# Antibody Fv variants against a Eubacteriales sporulation protein

Target, a sporulation protein from Eubacteriales: MRGQKNDDVTRTDSAGVFADALGGETLLTLIGTRAVHIENYRSILVYTDSEIRIQCRHYILSVSGKKLKICYYDKDEMKISGRLEVIRFE

Starting Fv, with heavy (HC) and light (LC) chains each numbered sequentially: VH: QVQLVQSGAEVKKPGSSVKVSCKASGYTFTSHDISWVRQAPGQGLEYLGIILPFLGFANYNEKFKGRVTITADKSTSTAYMELSSLRSEDTAVYYCARGSGPYSSVVGFGDVWGQGTMVTVSS VL: DVVMTQSPLSLPVTLGQPASISCRSSQSLQLLSGNTLLYWFQQRPGQSPRRLIYKASNLDSGVPDRFSGSGSGTDFTLKISRVEAEDVGVYYCMQDDDSPYTFGQGTKLEIK

The predicted pose of the binder on its target:
């Protein structure tokens, strides 16, 4: 994640700049229990069909469940689907 | 220069297995996923599965679960797709394609493709 | 599975004329970020697929600007402003919003 000036944040048309405006926070959006959309993560630490662990700026996000898949990801965002059971901050 | 170079054509009997290789060059192999797609003669494109080489985890199209195994060898920058219990319907060109990754500026699926590997299944 | 439906499946075009290919998905391909997970590929006779458009409307490097992509949600269009002989081939739309990744049936573009 790039460092960012405050004035860059207020004039934005991109998801990456919005994430910088959030102070580097990871944004999680749950789509029921079947998917989670994650923005502004740093790296993937563990990827199995039962647990996916994501490095965030200040914590590790653990997504646990069954038949977990990362459907889409790039450097800025990802979408995890499956039977989501537990989301934990470590 | 980014390249994906696949192994050569194969002729197989029904019931056997085939293993197709996809050697990557010109980029950091572990920074991108590799997908496998096939195309039967005169037909469209069909997704088989994906591997994230930095984690070694593969995910498969449920249609092929139990018959497809996708692996990666980081030391040789090579991905593999193995299809078992071959049938005549598996006759197709098999492609590998590069995608994105958490450490890469490449966006989305399929920015680079291998040349394809013809697999013919006949008695 | 997300169903991708292309039309037309066969597209004869006169050289120099425009062409338009439609793709419809069975679910929205738009992420909550606003990004749309729709891609267009060209496959010339005897060749591997080549990506033309990523995320619905972004032209890949080296792709002529006579190609353009548009649409959002479930309805997408690939346009060629003036068809050239080298554009002969099959065009596929594709989604990576949900697993398995799925392609449209393909649209065969021919010069008539």
């Amino acid at each position: 994640m790039r460092g960012q000036k405050n004035d860059d944040v207020t004039r934005t048309d991109s998801a990456g700049v919005f994430a910088d405006a959030l102070g580097g926070e990871t944004l999680l959006t749950l789509i029921g229990t079947r998917a989670v959309h994650i923005e502004n993560y740093r790296s993937i630490l563990v990827y199995t069909d039962s647990e996916i662990r994501i490095q965030c700026r200040h914590y590790i996000l653990s997504v646990s469940g069954k038949k977990l898949k990362i459907c889409y990801y790039d450097k800025d965002e990802m979408k995890i689907s499956g039977r989501l059971e537990v989301i934990r901050f470590e | 220069q980014v390249q994906l170079v696949q192994s050569g054509a194969e002729v197989k009997k029904p019931g056997s297995s085939v293993k197709v290789s996809c050697k990557a060059s010109g980029y950091t192999f572990t920074s991108h996923d590799i997908s496998w797609v096939r195309q039967a003669p005169g037909q469209g494109l069909e997704y088989l599965g994906i591997i994230l080489p930095f984690l070694g985890f593969a995910n498969y199209n449920e249609k092929f679960k139990g018959r497809v195994t996708i692996t990666a060898d980081k030391s040789t920058s090579t991905a593999y797709m193995e299809l078992s219990s071959l049938r005549s319907e598996d006759t197709a060109v098999y492609y590998c394609a590069r995608g994105s990754g958490p450490y890469s500026s490449v966006v989305g699926f399929g920015d680079v493709w291998g040349q394809g590997t013809m697999v013919t299944v006949s008695s | 599975d997300v169903v991708m439906t292309q039309s037309p499946l066969s597209l004869p075009v006169t050289l120099g004329q425009p062409a338009s290919i439609s793709c419809r998905s069975s679910q929205s391909l738009q992420l909550l970020s606003g990004n749309t997970l729709l891609y267009w590929f060209q496959q010339r006779p005897g060749q591997s697929p080549r990506r033309l458009i990523y995320k619905a409307s972004n032209l890949d490097s080296g792709v002529p600007d006579r190609f353009s992509g548009s649409g959002s949600g479930t309805d997408f269009t690939l346009k060629i402003s003036r068809v050239e002989a080298e554009d002969v081939g099959v065009y596929y739309c594709m989604q990576d919003d949900d697993s398995p990744y799925t392609f449209g049936q393909g649209t065969k573009l021919e010069i008539k």

All structures and binding effects described here were computed, not measured.

## 1. HC F57Y and LC L37F

In the starting design, HC Phe57 lay against target Tyr47, Thr48 and Asp49, and LC Leu37 against target Tyr72. Together, HC F57Y and LC L37F were predicted to weaken binding greatly. The mutant could not be placed reliably on the target. Added bulk may have crowded the interface, but neither change was tested alone.

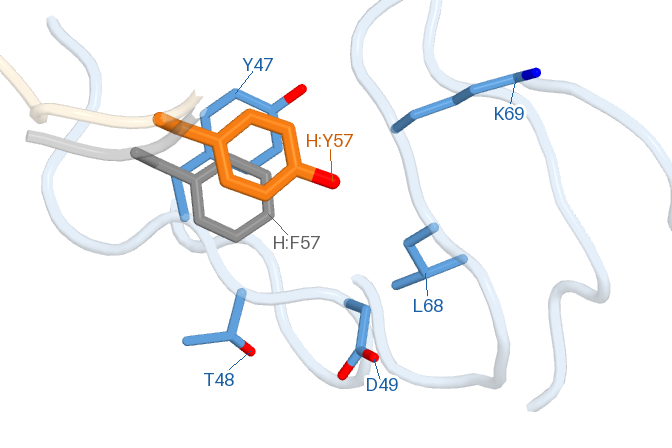
HC F57Y near target Tyr47, Thr48 and Asp49, with the old side chain gray, the new one orange and target residues blue. Only one of the repeated predictions is pictured each time, with dashes for its possible hydrogen bonds; the discussion ignores those that don't recur across predictions.

## 2. HC D33K

HC D33K reversed the charge of an aspartate that touched and hydrogen-bonded to target Tyr73. Per the model, it probably impaired recognition severely. No dependable structure emerged. Lysine is longer and cannot accept a hydrogen bond, so it likely suited the tyrosine poorly.

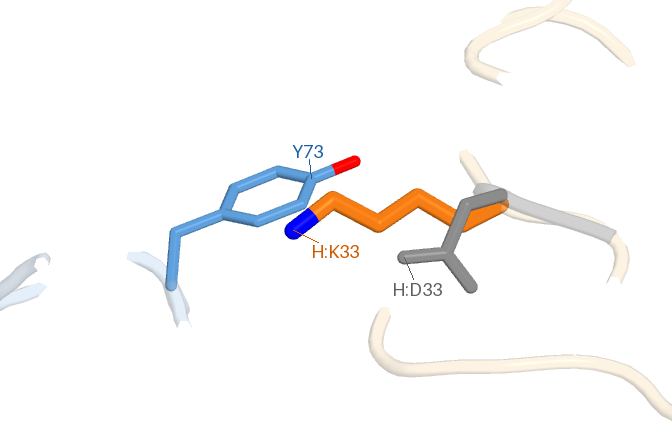
HC D33K laid onto the earlier design's pose, beside target Tyr73.

## 3. HC G101Y

HC G101Y added a ring where a CDR-H3 glycine had grazed target Tyr73, Asp74 and Lys75. The prediction flagged it as probably looser than the starting design. The new tyrosine rested on target Tyr73, but HC Phe57 lost contact with target Asp49. Accommodating the ring may have cost more than its packing returned.

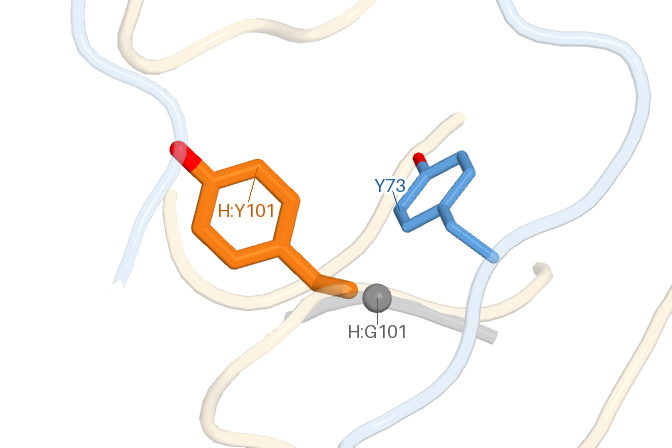
HC G101Y beside target Tyr73.

## 4. LC N35S and LC L37F

In CDR-L1, LC Asn35 hydrogen-bonded to target Glu77, and LC Leu37 touched target Tyr72. With N35S and L37F present, the binder's hold was expected to loosen sharply. The binding geometry was uncertain. Serine may have been too short to reach the glutamate, although L37F, shared with mutant 1, was also a suspect.

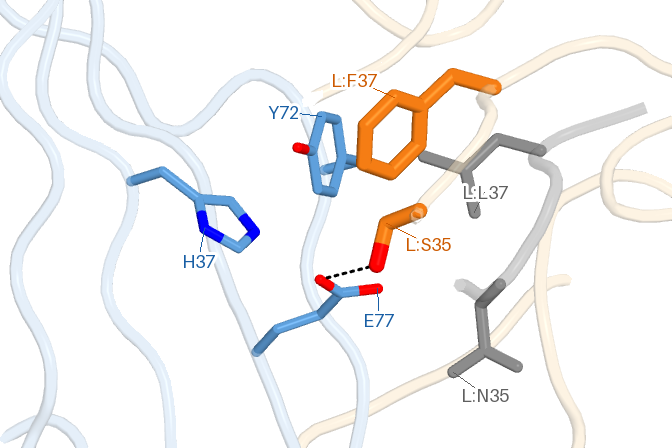
LC L37F and N35S near target His37, Tyr72 and Glu77.

## 5. HC L52V and LC D96W

HC L52V shortened a leucine touching target Tyr47 and Tyr73, while LC D96W replaced an aspartate lying against target Tyr72. The computed reading was probably a large loss in affinity, so the starting design stayed. The model gave no trustworthy complex. Either a gap left by valine or crowding by tryptophan could have been responsible.

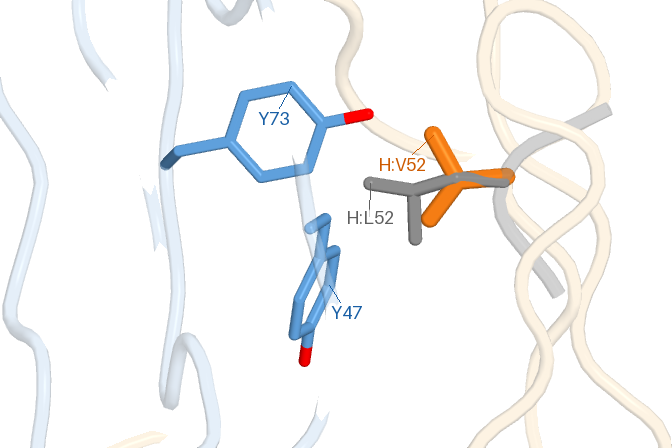
HC L52V near target Tyr47 and Tyr73.

## 6. HC G101S

HC G101S put a small polar side chain where glycine had skimmed target Tyr73, Asp74 and Lys75. It improved predicted binding, and this mutant became the best design so far. Serine touched the same residues just as lightly. Elsewhere, LC Ser99 met target Lys69 and HC Tyr103 left target Ser43. The contacts offered no clear explanation, though serine may have steadied the loop.

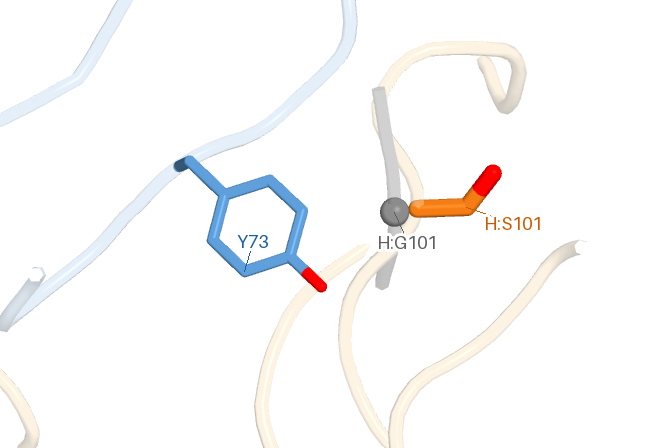
HC G101S beside target Tyr73.

## 7. HC S101D and HC S105E

HC Ser101 brushed target Tyr73, Asp74 and Lys75, and HC Ser105 brushed that same lysine. Per the model, S101D with S105E probably impaired recognition severely. The binder shifted, bringing HC Asp101 near target Met1 and Arg2, and HC Glu105 against target Gln4. HC Asp33 lost its packing with target Tyr73, as did LC Leu32 with target His37. Repulsion from target Asp74 may have contributed.

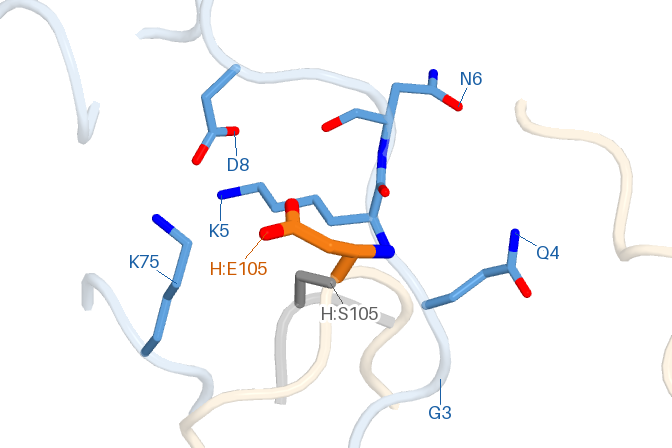
HC S105E near target Gln4, Lys5 and Lys75, with the old binder laid onto the new pose.

## 8. LC S99K

LC S99K replaced a CDR-L3 serine resting against target Lys69. The model flagged it as probably indistinguishable from the best design so far, and it was not kept. The new residue hydrogen-bonded through its backbone to target Lys69 and also bonded to the backbone of target Ile70, while LC Asp98 gained a salt bridge to target Lys69. Lost contacts, HC Phe57 with target Asp49 and HC Asn59 with target Lys69, may have offset these gains.

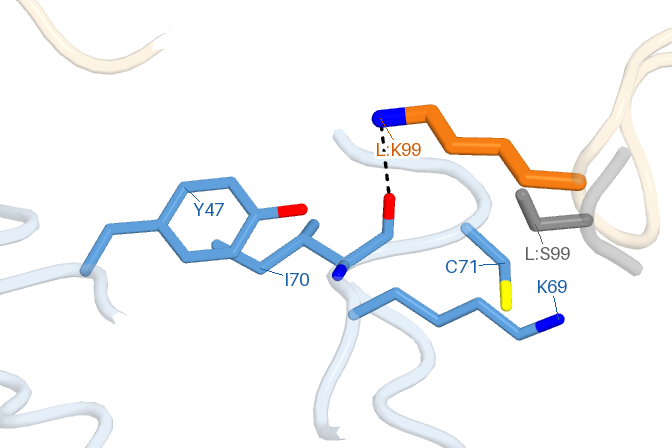
LC S99K near target Tyr47, Lys69, Ile70 and Cys71.

## 9. HC S101L

HC S101L placed a branched hydrophobic group where serine had lightly touched target Tyr73, Asp74 and Lys75. With it present, the modelled hold loosened greatly. No reliable placement was found. Leucine was probably too bulky for this part of the loop.

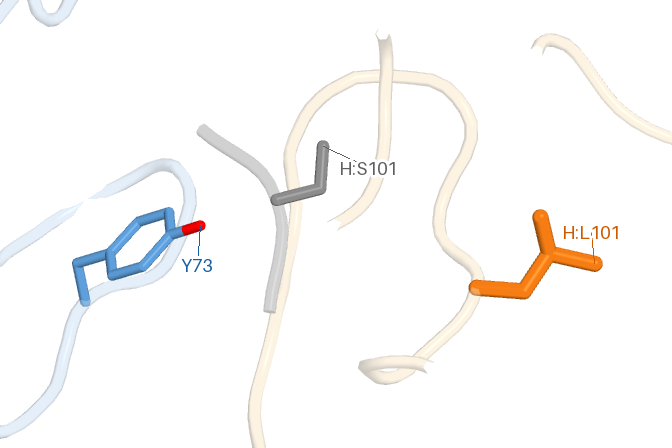
HC S101L laid onto the earlier design's pose, beside target Tyr73.

## 10. LC L32P

LC L32P replaced a CDR-L1 leucine lying against target Thr29 and His37. The prediction read as a probable gain in affinity, and the change was carried forward. Proline kept both contacts, LC Leu31 reached target His37, and HC Asn59 gained a hydrogen bond to target Tyr47. Proline restricts the backbone and may have held the loop in a shape that suited these target strands.

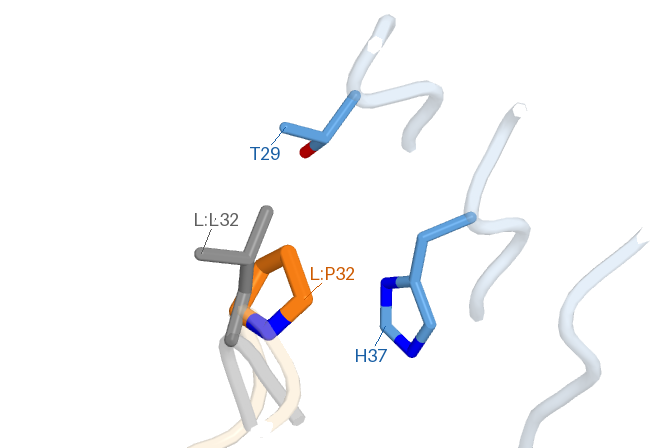
LC L32P near target Thr29 and His37.

## 11. HC S101R

HC S101R put a long, positive side chain in place of the serine bordering target Tyr73, Asp74 and Lys75. It greatly weakened computed binding. Arginine itself made only glancing contact, although HC Pro102 and HC Tyr103 gained contacts along target Tyr41 to Ser43. HC Ser104 lost its backbone hydrogen bond with target Lys75, and LC Lys55 its packing against target Tyr72, suggesting that the loop rearranged to make room.

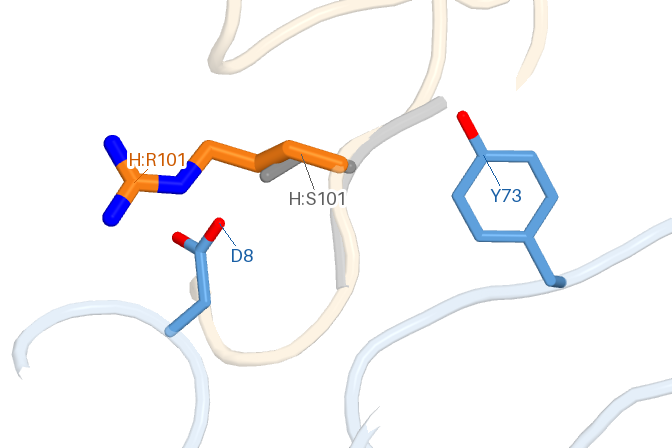
HC S101R near target Asp8 and Tyr73, with the old binder laid onto the new pose.

## 12. LC Y101F

LC Y101F removed a hydroxyl that hydrogen-bonded to the backbone of target Cys71. Per the model, it probably left recognition intact, and it was not adopted. Phenylalanine lay against the cysteine, and LC Asp96 gained contact with target Tyr72. This packing may have compensated for the missing bond.

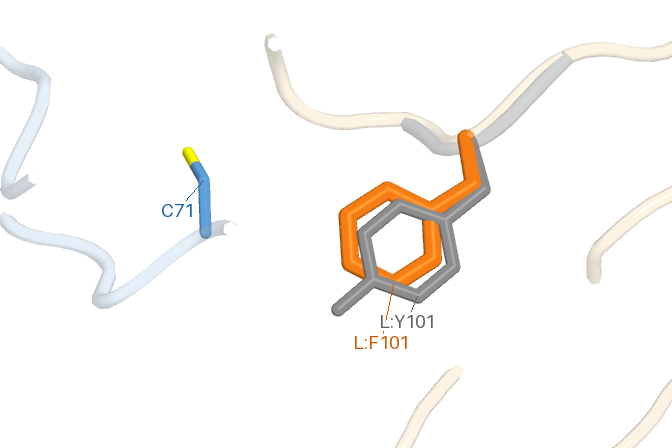
LC Y101F beside target Cys71.

## 13. HC L55I and HC F57A

In CDR-H2, HC Leu55 touched target Ile44 and Tyr47, while HC Phe57 spanned target Tyr47 to Asp49. The model flagged L55I with F57A as probably tighter than the best design so far, and both were kept. Isoleucine retained the leucine's partners, while alanine touched only target Tyr47. HC Asn59 settled against that tyrosine, and LC Asp96 gained packing and a backbone hydrogen bond with target Tyr72. The pair may have allowed closer seating, but their separate contributions were unknown.

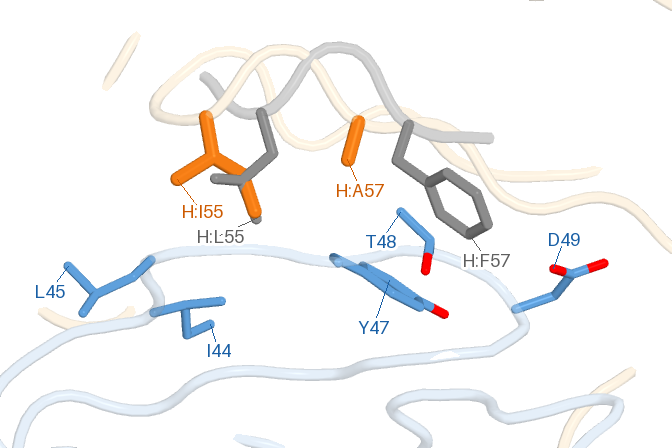
HC L55I and F57A near target Ile44, Tyr47, Thr48 and Asp49.

## 14. HC S101F

HC S101F swapped the serine skirting target Tyr73, Asp74 and Lys75 for an aromatic residue. With this change, the binder's hold was predicted to loosen sharply. The ring made little contact. HC Pro102 reached target Tyr41 and Ile44, but HC Phe54 lost its packing with target Tyr73, and the two contacts lost in mutant 11 disappeared again. Bulk had probably displaced the loop.

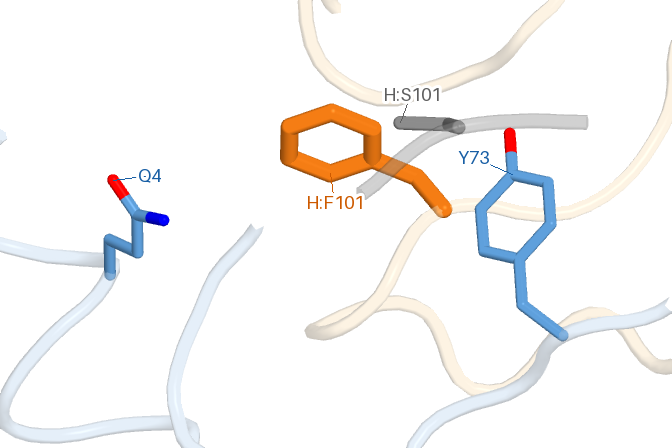
HC S101F near target Gln4 and Tyr73.

## 15. HC G108L

HC G108L enlarged a CDR-H3 glycine that only just reached target Tyr72. The computed reading was probably no real difference in affinity, so glycine stayed. Leucine settled on the tyrosine, but LC Lys55 lost its hydrogen bond and packing there, and HC Pro102 left target Tyr73. One set of contacts apparently replaced another.

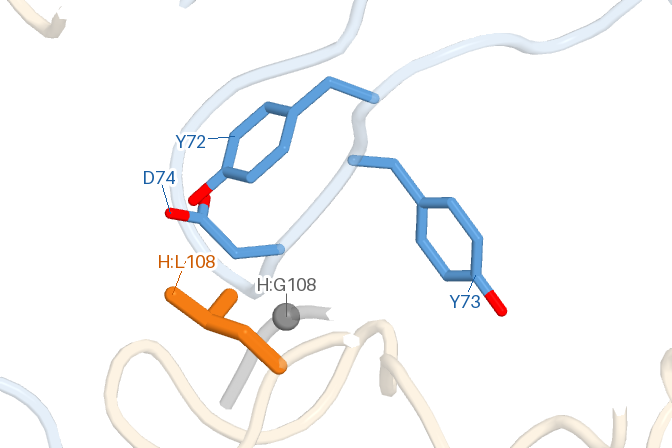
HC G108L near target Tyr72, Tyr73 and Asp74, with the old binder laid onto the new pose.

## 16. HC P102G

HC P102G removed a proline ring resting on target Tyr73. It weakened predicted binding. Glycine only grazed the target, HC Phe54 left target Tyr73, HC Ile55 left target Ile44, and HC Ser104 lost its bond to target Lys75. Proline likely supplied both packing and loop stiffness.

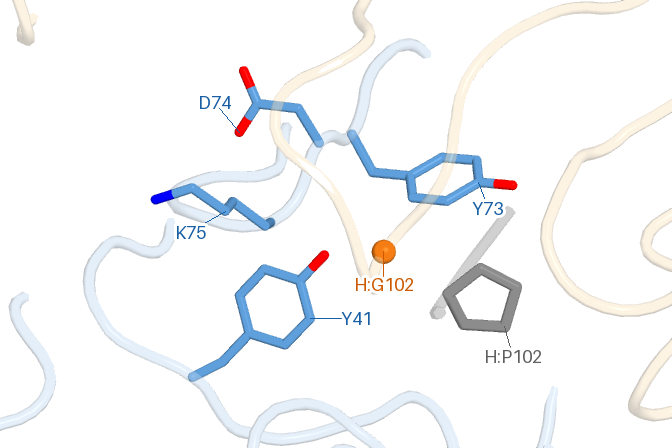
HC P102G near target Tyr41, Tyr73, Asp74 and Lys75.

## 17. HC S104R

HC S104R replaced a serine whose backbone hydrogen-bonded to that of target Lys75. Per the model, recognition was probably unchanged, and serine was retained. The bond survived, likely because it needed no particular side chain. HC Asn59 gained a hydrogen bond to target Asp49 without evident benefit.

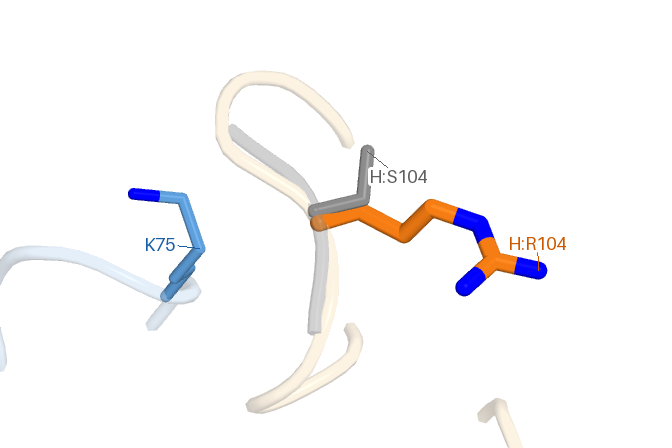
HC S104R beside target Lys75.

## The final design and what the predictions favored

The best design overall carried HC L55I, HC F57A, HC G101S and LC L32P, and was predicted to bind far better than the start.

Final Fv: VH: QVQLVQSGAEVKKPGSSVKVSCKASGYTFTSHDISWVRQAPGQGLEYLGIILPFIGAANYNEKFKGRVTITADKSTSTAYMELSSLRSEDTAVYYCARGSSPYSSVVGFGDVWGQGTMVTVSS VL: DVVMTQSPLSLPVTLGQPASISCRSSQSLQLPSGNTLLYWFQQRPGQSPRRLIYKASNLDSGVPDRFSGSGSGTDFTLKISRVEAEDVGVYYCMQDDDSPYTFGQGTKLEIK

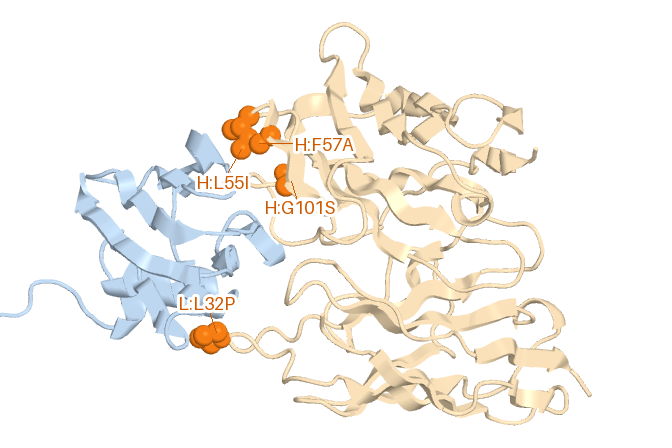
The final complex, with the target pale blue, the binder pale orange and side chains that differ from the start as orange spheres.

The modelled interface centred on three target tyrosines. Target Tyr73 was surrounded by HC Asp33, Leu52, Phe54, Ser100 and Pro102. Target Tyr72 met LC Leu31, Leu37, Lys55 and Asp96, and target Tyr47 met HC Leu52, Ile55, Ala57 and Asn59. Around them, LC Ser33 and Asn35 hydrogen-bonded to target Glu77, and salt bridges joined LC Lys55 to target Asp74 and LC Asp97 to target Lys79.

The predictions favored compact side chains and restrained loops: serine at HC 101, proline at HC 102 and LC 32, aspartate at HC 33, and isoleucine paired with alanine at HC 55 and 57. LC 99, LC 101, HC 104 and HC 108 each tolerated the one change tried, but new contacts there brought no net gain. The predictions argued against bulk at HC 101, lysine at HC 33 and glycine at HC 102. On the less specific evidence of paired changes, they also disfavored added acids in CDR-H3, aromatic rings at LC 37 or 96, and shorter side chains at HC 52 or LC 35.